User: The target is a polymerase nucleotidyl transferase domain-containing protein from Desulfobacterales: MQKELTYKDIIDSLKTEKDFLCSKYGVIEIGLFGSYVSGTPNKDSDIDLLIEFKEPRFEYIAGLTIYLEKKFNKNIEIIRKSKNIKNRFIQAIENQVIYV

The starting design is a 93-residue minibinder: DIFELFLSGNEDALFKILEKDFDRFFRSVDIAEDIILEEGTSPAEIVEQLERVIPVLEKVLERNKRRGNPAGNKLLKKRIKKFKKIFLYFKNQ

Structure prediction before any mutation:
Amino acid sequence: MQKELTYKDIIDSLKTEKDFLCSKYGVIEIGLFGSYVSGTPNKDSDIDLLIEFKEPRFEYIAGLTIYLEKKFNKNIEIIRKSKNIKNRFIQAIENQVIYV
Amino acid sequence: DIFELFLSGNEDALFKILEKDFDRFFRSVDIAEDIILEEGTSPAEIVEQLERVIPVLEKVLERNKRRGNPAGNKLLKKRIKKFKKIFLYFKNQ
């Protein structure tokens, strides 16, 4: 199957698996940002995700990264969102995020 | 405490932590990220701190490559890549 991965493909796939990701990795919220949202992705583009975890344990973040990299065959970059939105980078990108 | 090791460039101490306690090392990197990106930190401060932290992590990575720890190498490369993206974002402001 030829694949040119789009932001819609990513969003639809994440929506379908949201309950599984919550159950296995403690995911509360997933947002997509970066080149796939801005419209300039190429075959080497990372999938940039903003994710809030119920409990931000290393094992959940690492496991989720590996799972999604296998699923999409792309590098996954996760920015961890905390309940307290004090992070300068998250503040800078939050209006560009498409939430699932 | 551990954040001072990043800012002072003490890759030897940081590598020993990685060697002894893999999870503690990566939690410490995450804490350093949180401190660097704390609300109120200027773009210039963020850039300055990342200019000190990124090379230290690269030195730790080079030492870890000699151990044959592929999982640790992959995770460390991802942290360095993330910091470089953030660095470029704020440097270009």

What does the site look like?

Advisor: The structures and binding outcomes here are computed predictions, not measurements. The target offers nonpolar patches around F58, I79 and F89, along with charged residues. The binder's F22, F26 and L75 cover target F58, while its I86, Y89 and F90 gather around target F89. On binder helix 5, K74 and K78 pair with target E69, K81 with D46, and K85 with D48. On helix 3, D34 pairs with target R80, and L37 shares a backbone hydrogen bond with target R88.

User: How does a candidate with the binder swaps E39R and K78R fare?

Advisor: It scores below the starting design. Binder E39 lies against target K86, and K78 reaches both target E69 and the backbone of I76. The candidate cannot be placed reliably on the target, so what the arginines do is unknown.

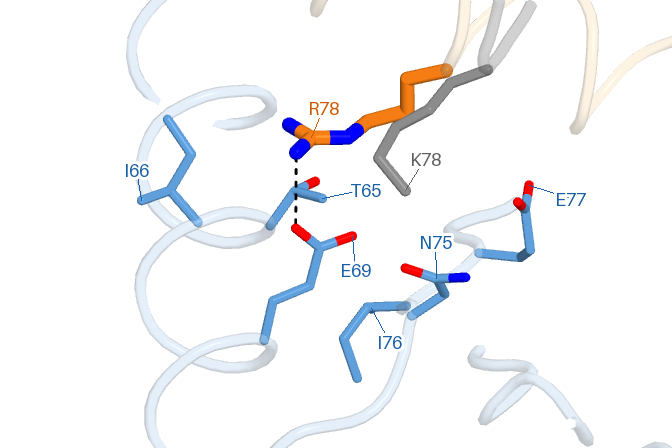
K78R is shown with the old side chain in gray, the new one in orange, and target residues including E69 and I76 in blue. In every panel, a dashed line is a polar contact in that particular model; the text counts only contacts that most of the models share.

User: What about D23F, K78H and Y89M?

Advisor: The calculation disfavors them. Originally, binder D23 touches target F58, and Y89 rests on target F89 and A92. A mostly neutral histidine may be a poor substitute for K78 beside target E69, but there is no dependable bound model to check that.

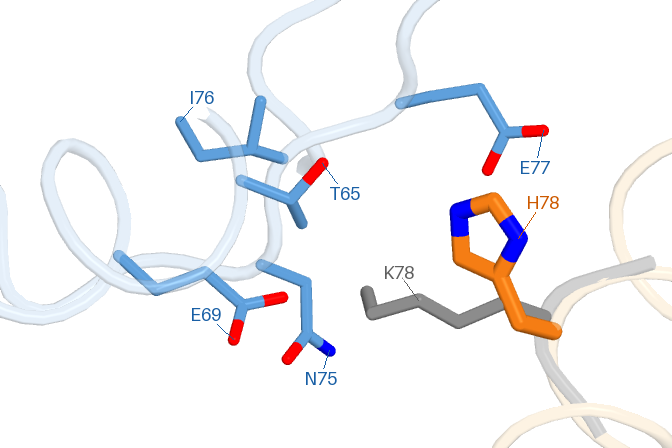
K78H appears with target T65, E69 and I76.

User: And P43R with F90Y?

Advisor: This pair is predicted to diminish binding. Binder P43 only grazes target R88, while F90 lies against R88 and F89. Added positive charge near R88, or a hydroxyl in that packing, could be unwelcome, though the new complex is too uncertain to tell.

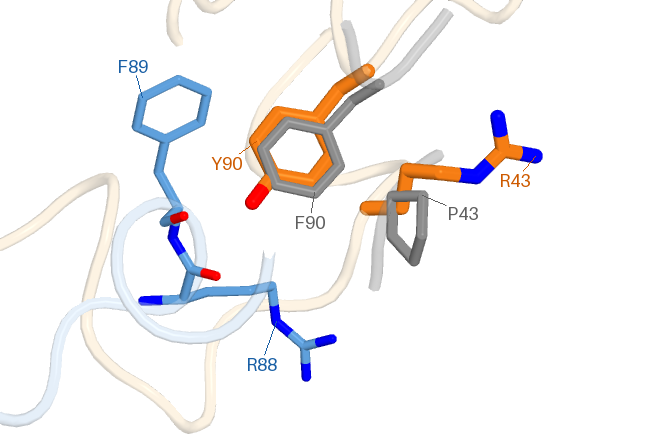
F90Y and P43R are drawn with target R88 and F89.

User: What happens with L37I and Y89F?

Advisor: The candidate scores below the start, which remains the best design so far. Binder L37 sits against target N87, and Y89 against target F89 and A92. The swaps only move a branch and remove a hydroxyl, and no trustworthy placement emerges to explain the loss.

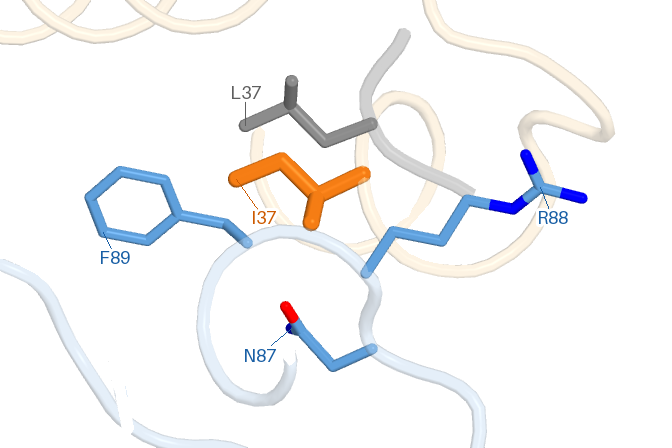
L37I is shown beside target N87, R88 and F89.

User: How do G40A and K82M do?

Advisor: They are predicted to boost binding greatly, and both are kept. In a binder loop, G40 hardly reaches target R88, whereas A40 hydrogen-bonds to it through the backbone. M82 retains the lysine's packing against target I79 and adds E77. Elsewhere, binder D30 engages target R80. Alanine may steady the loop and methionine may suit the nonpolar I79, but their contributions cannot be separated.

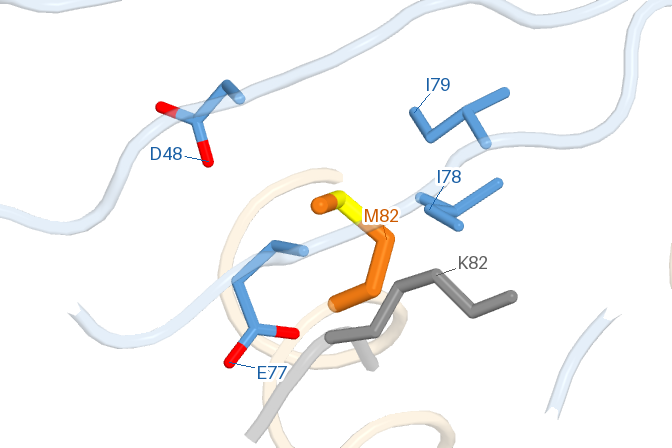
K82M appears with target D48, E77 and I79.

User: What do L37F and L75A do to that design?

Advisor: They are strongly disfavored by the calculation. Binder L37 now contacts target N87 and F89, and L75 covers target F58. A ring might crowd the first spot and alanine leave the second underfilled, although the model settles on no clear arrangement.

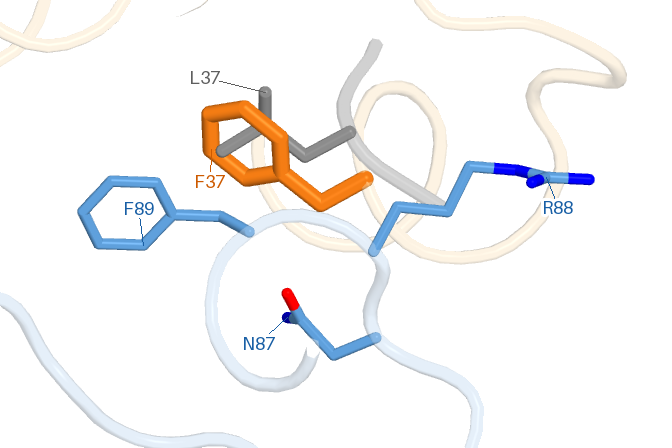
L37F is drawn with target N87, R88 and F89.

User: What about S8E, A71L and L75I?

Advisor: This candidate scores above the best design so far and replaces it. Binder A71 has no lasting contact, but L71 reaches target F58 and I66. I75 stays on target F58 and also meets A62. Fuller coverage of this hydrophobic patch plausibly helps. Binder position 8 has no stable partner on the target in either form.

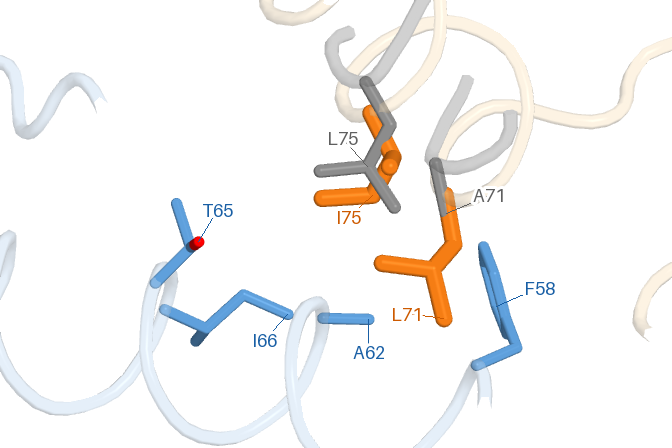
L75I and A71L are shown with target F58, A62, T65 and I66.

User: And D34A with K74D?

Advisor: Predicted binding drops sharply. Alanine gives up the salt bridge from binder D34 to target R80. At position 74, a lysine paired with target E69 becomes a negative charge beside it. Lost attraction and new repulsion could both contribute.

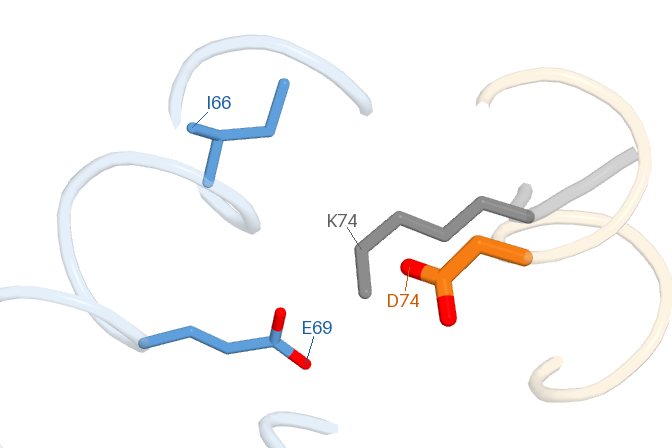
K74D appears beside target I66 and E69.

User: How does the combination of D23N, D34Y and I75E fare?

Advisor: It scores far below the best design so far. Before the swaps, binder D23 bonds to the backbone of target F58, D34 pairs with target R80, and I75 covers F58 and A62. Burying glutamate in that patch is probably costly, but the new contacts cannot be modelled with confidence.

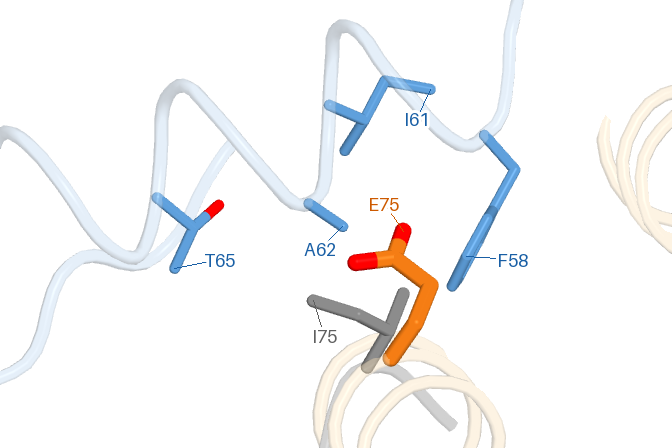
I75E is drawn among target F58, I61, A62 and T65.

User: What comes of E33R and E38T?

Advisor: The calculation favors them, so both carry forward. Binder E33 only brushes target R80, while R33 hydrogen-bonds to its backbone. T38 gives up the glutamate's hydrogen bonds to target S82 and N84 and just skims N87. Meanwhile, binder D34 trades its salt bridge with target R80 for a hydrogen bond to N87. Arginine is a good donor for a backbone carbonyl, but these mixed gains and losses do not fully explain the improvement.

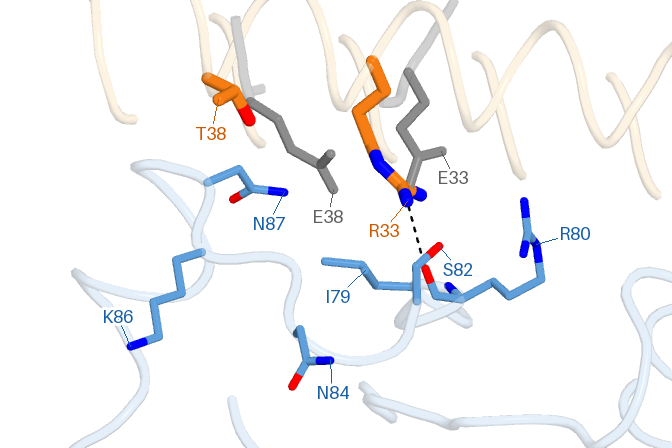
E38T and E33R are shown with target R80, S82, N84 and N87.

User: What about R24K and Y89H?

Advisor: The candidate scores about level and is not adopted. Neither residue at binder position 24 holds a target contact. H89 keeps the tyrosine's contact with target F89 but loses A92, suggesting that a smaller ring can serve.

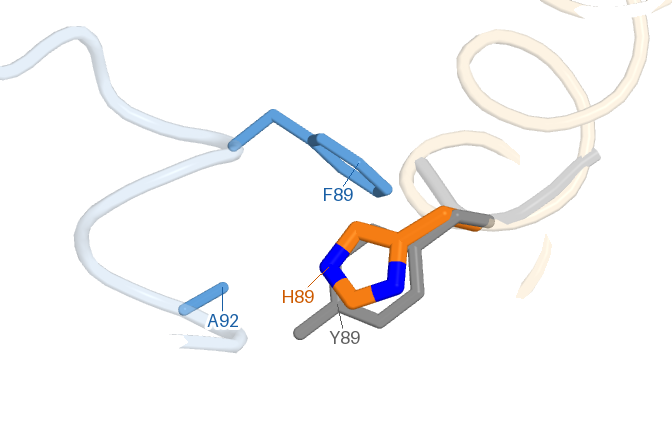
Y89H appears with target F89 and A92.

User: And R79Q with K81R?

Advisor: These are predicted to boost binding, and they join the best design so far. Binder R79 makes only glancing contact with target I61 and I78, whereas Q79 hydrogen-bonds to the I78 backbone. R81 preserves the salt bridges to target D46 and E77 and also lies against E77. Both swaps may improve the fit along this target strand, and glutamine also removes a positive charge from the vicinity of target R80.

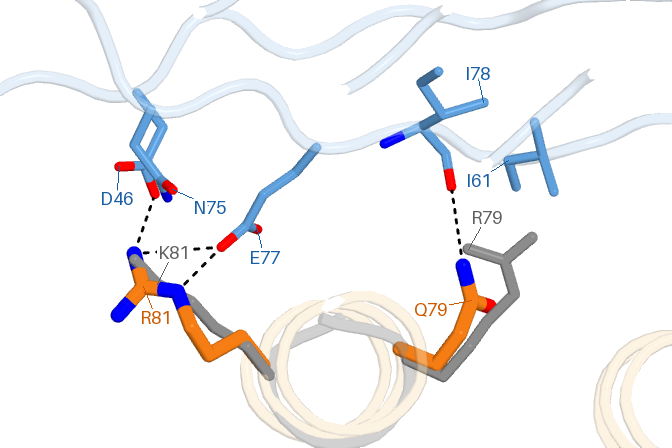
K81R and R79Q are drawn with target D46, I61, E77 and I78.

User: How do N73A and Y89H do?

Advisor: Predicted binding is essentially unchanged, and neither is kept. Binder position 73 has no persistent contact before or after. Histidine again touches target F89 without A92, so the A92 contact looks dispensable.

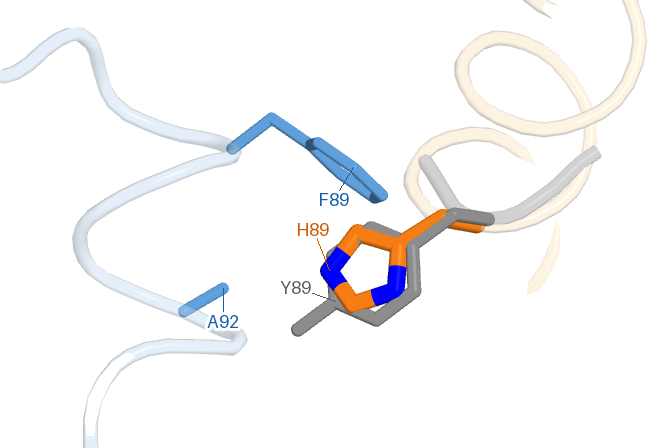
Y89H is shown next to target F89 and A92.

User: What happens with D23R and K78I?

Advisor: The calculation strongly disfavors this candidate. R23 gains a salt bridge to target E59 in place of the aspartate's contacts with R57 and F58. I78 still touches target T65 but loses the lysine's salt bridge to E69 and its hydrogen bonds to N75 and the I76 backbone. Those losses may outweigh the new charge pair.

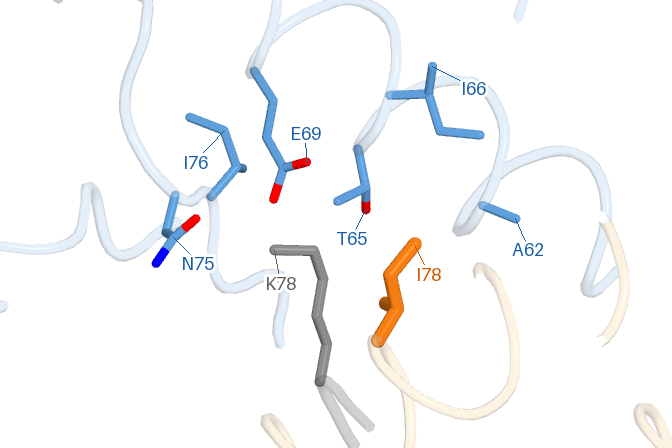
K78I appears with target T65, E69, N75 and I76.

User: What about G72I and R81K?

Advisor: They score about the same as the best design so far, which stands. I72 rests against target F58, which the glycine scarcely reaches, and K81 keeps the arginine's links to target D46 and E77. The added packing brings no net gain, and the contacts do not show why.

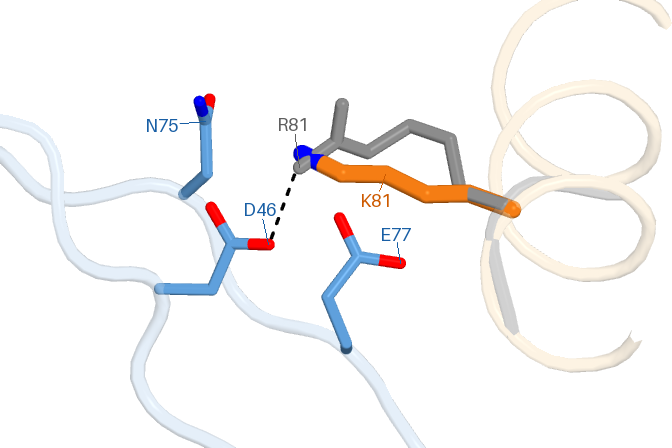
R81K is drawn with target D46, N75 and E77.

User: And L37F with R81E?

Advisor: They are predicted to diminish binding greatly. F37 still meets target N87 and F89 but lacks the leucine's backbone hydrogen bond with R88. E81 forfeits the salt bridges to target D46 and E77 and puts a negative charge near E77. Either change could be damaging.

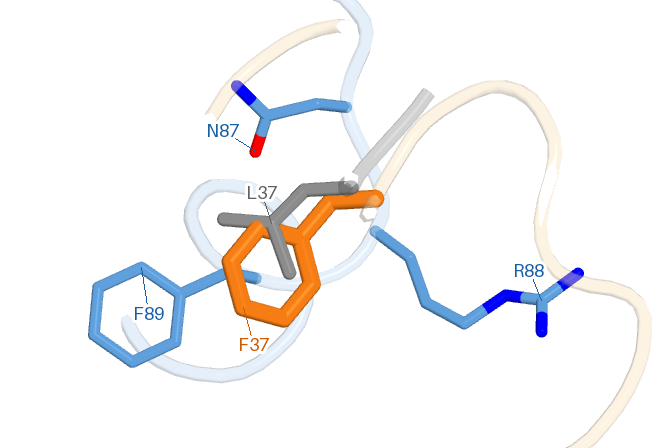
L37F appears alongside target N87, R88 and F89.

User: How do D34K and I86M fare?

Advisor: The candidate scores far below the best design so far. K34 stays against target I85 but loses the aspartate's hydrogen bond to N87, and binder R33 lets go of the target R80 backbone. M86 keeps target F89 and adds I79. The lost polar contacts seem the likelier cause, though neither swap is tested alone.

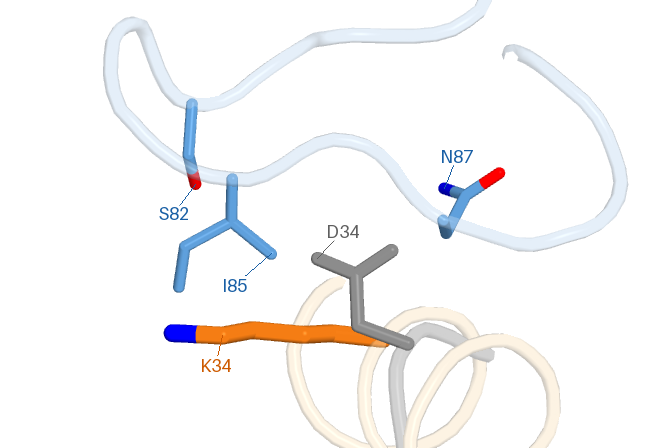
D34K is shown with target S82, I85 and N87.

User: Which design is best overall?

Advisor: The one carrying E33R, E38T, G40A, A71L, L75I, R79Q, K81R and K82M, with S8E along for the ride in the same candidate as A71L and L75I. It scores far above the start and has a confidently predicted interface. Its sequence is: DIFELFLEGNEDALFKILEKDFDRFFRSVDIARDIILTEATSPAEIVEQLERVIPVLEKVLERNKRRGNPLGNKILKKQIRMFKKIFLYFKNQ

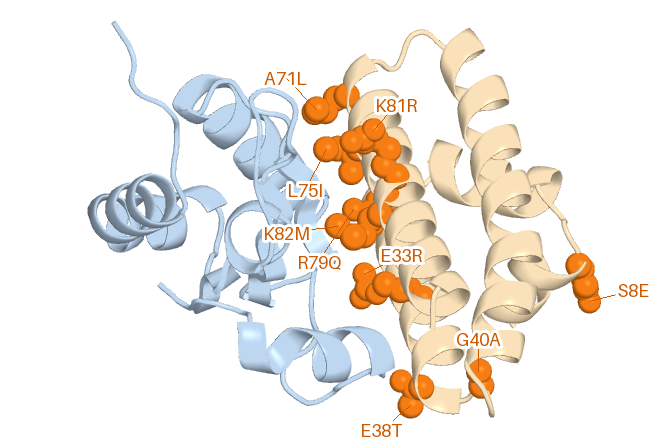
The whole final complex has the target in pale blue and the binder in pale orange, with side chains that differ from the start as orange spheres.

User: What does this target want from a binder?

Advisor: Since the swaps come in groups, preferences at single positions are inferences. The predictions favor hydrophobic cover for the target's F58 patch from binder F22, F26, L71 and I75, for target I79 from M82, and for target F89 from L37, I86, F90 and a ring at binder position 89.

They also favor positive side chains facing the target's acids: binder K74 and K78 at E69, arginine or lysine at position 81 by D46 and E77, and K85 by D48. Hydrogen bonds complete the modelled interface, from binder R33 and Q79 to the target backbone, D34 to target N87, and the backbones of L37 and A40 to target R88.

The calculation disfavors candidates that put acids at binder positions 74, 75 or 81, shrink position 75 to alanine, or replace D34, L37 or K78 in any of the ways tried.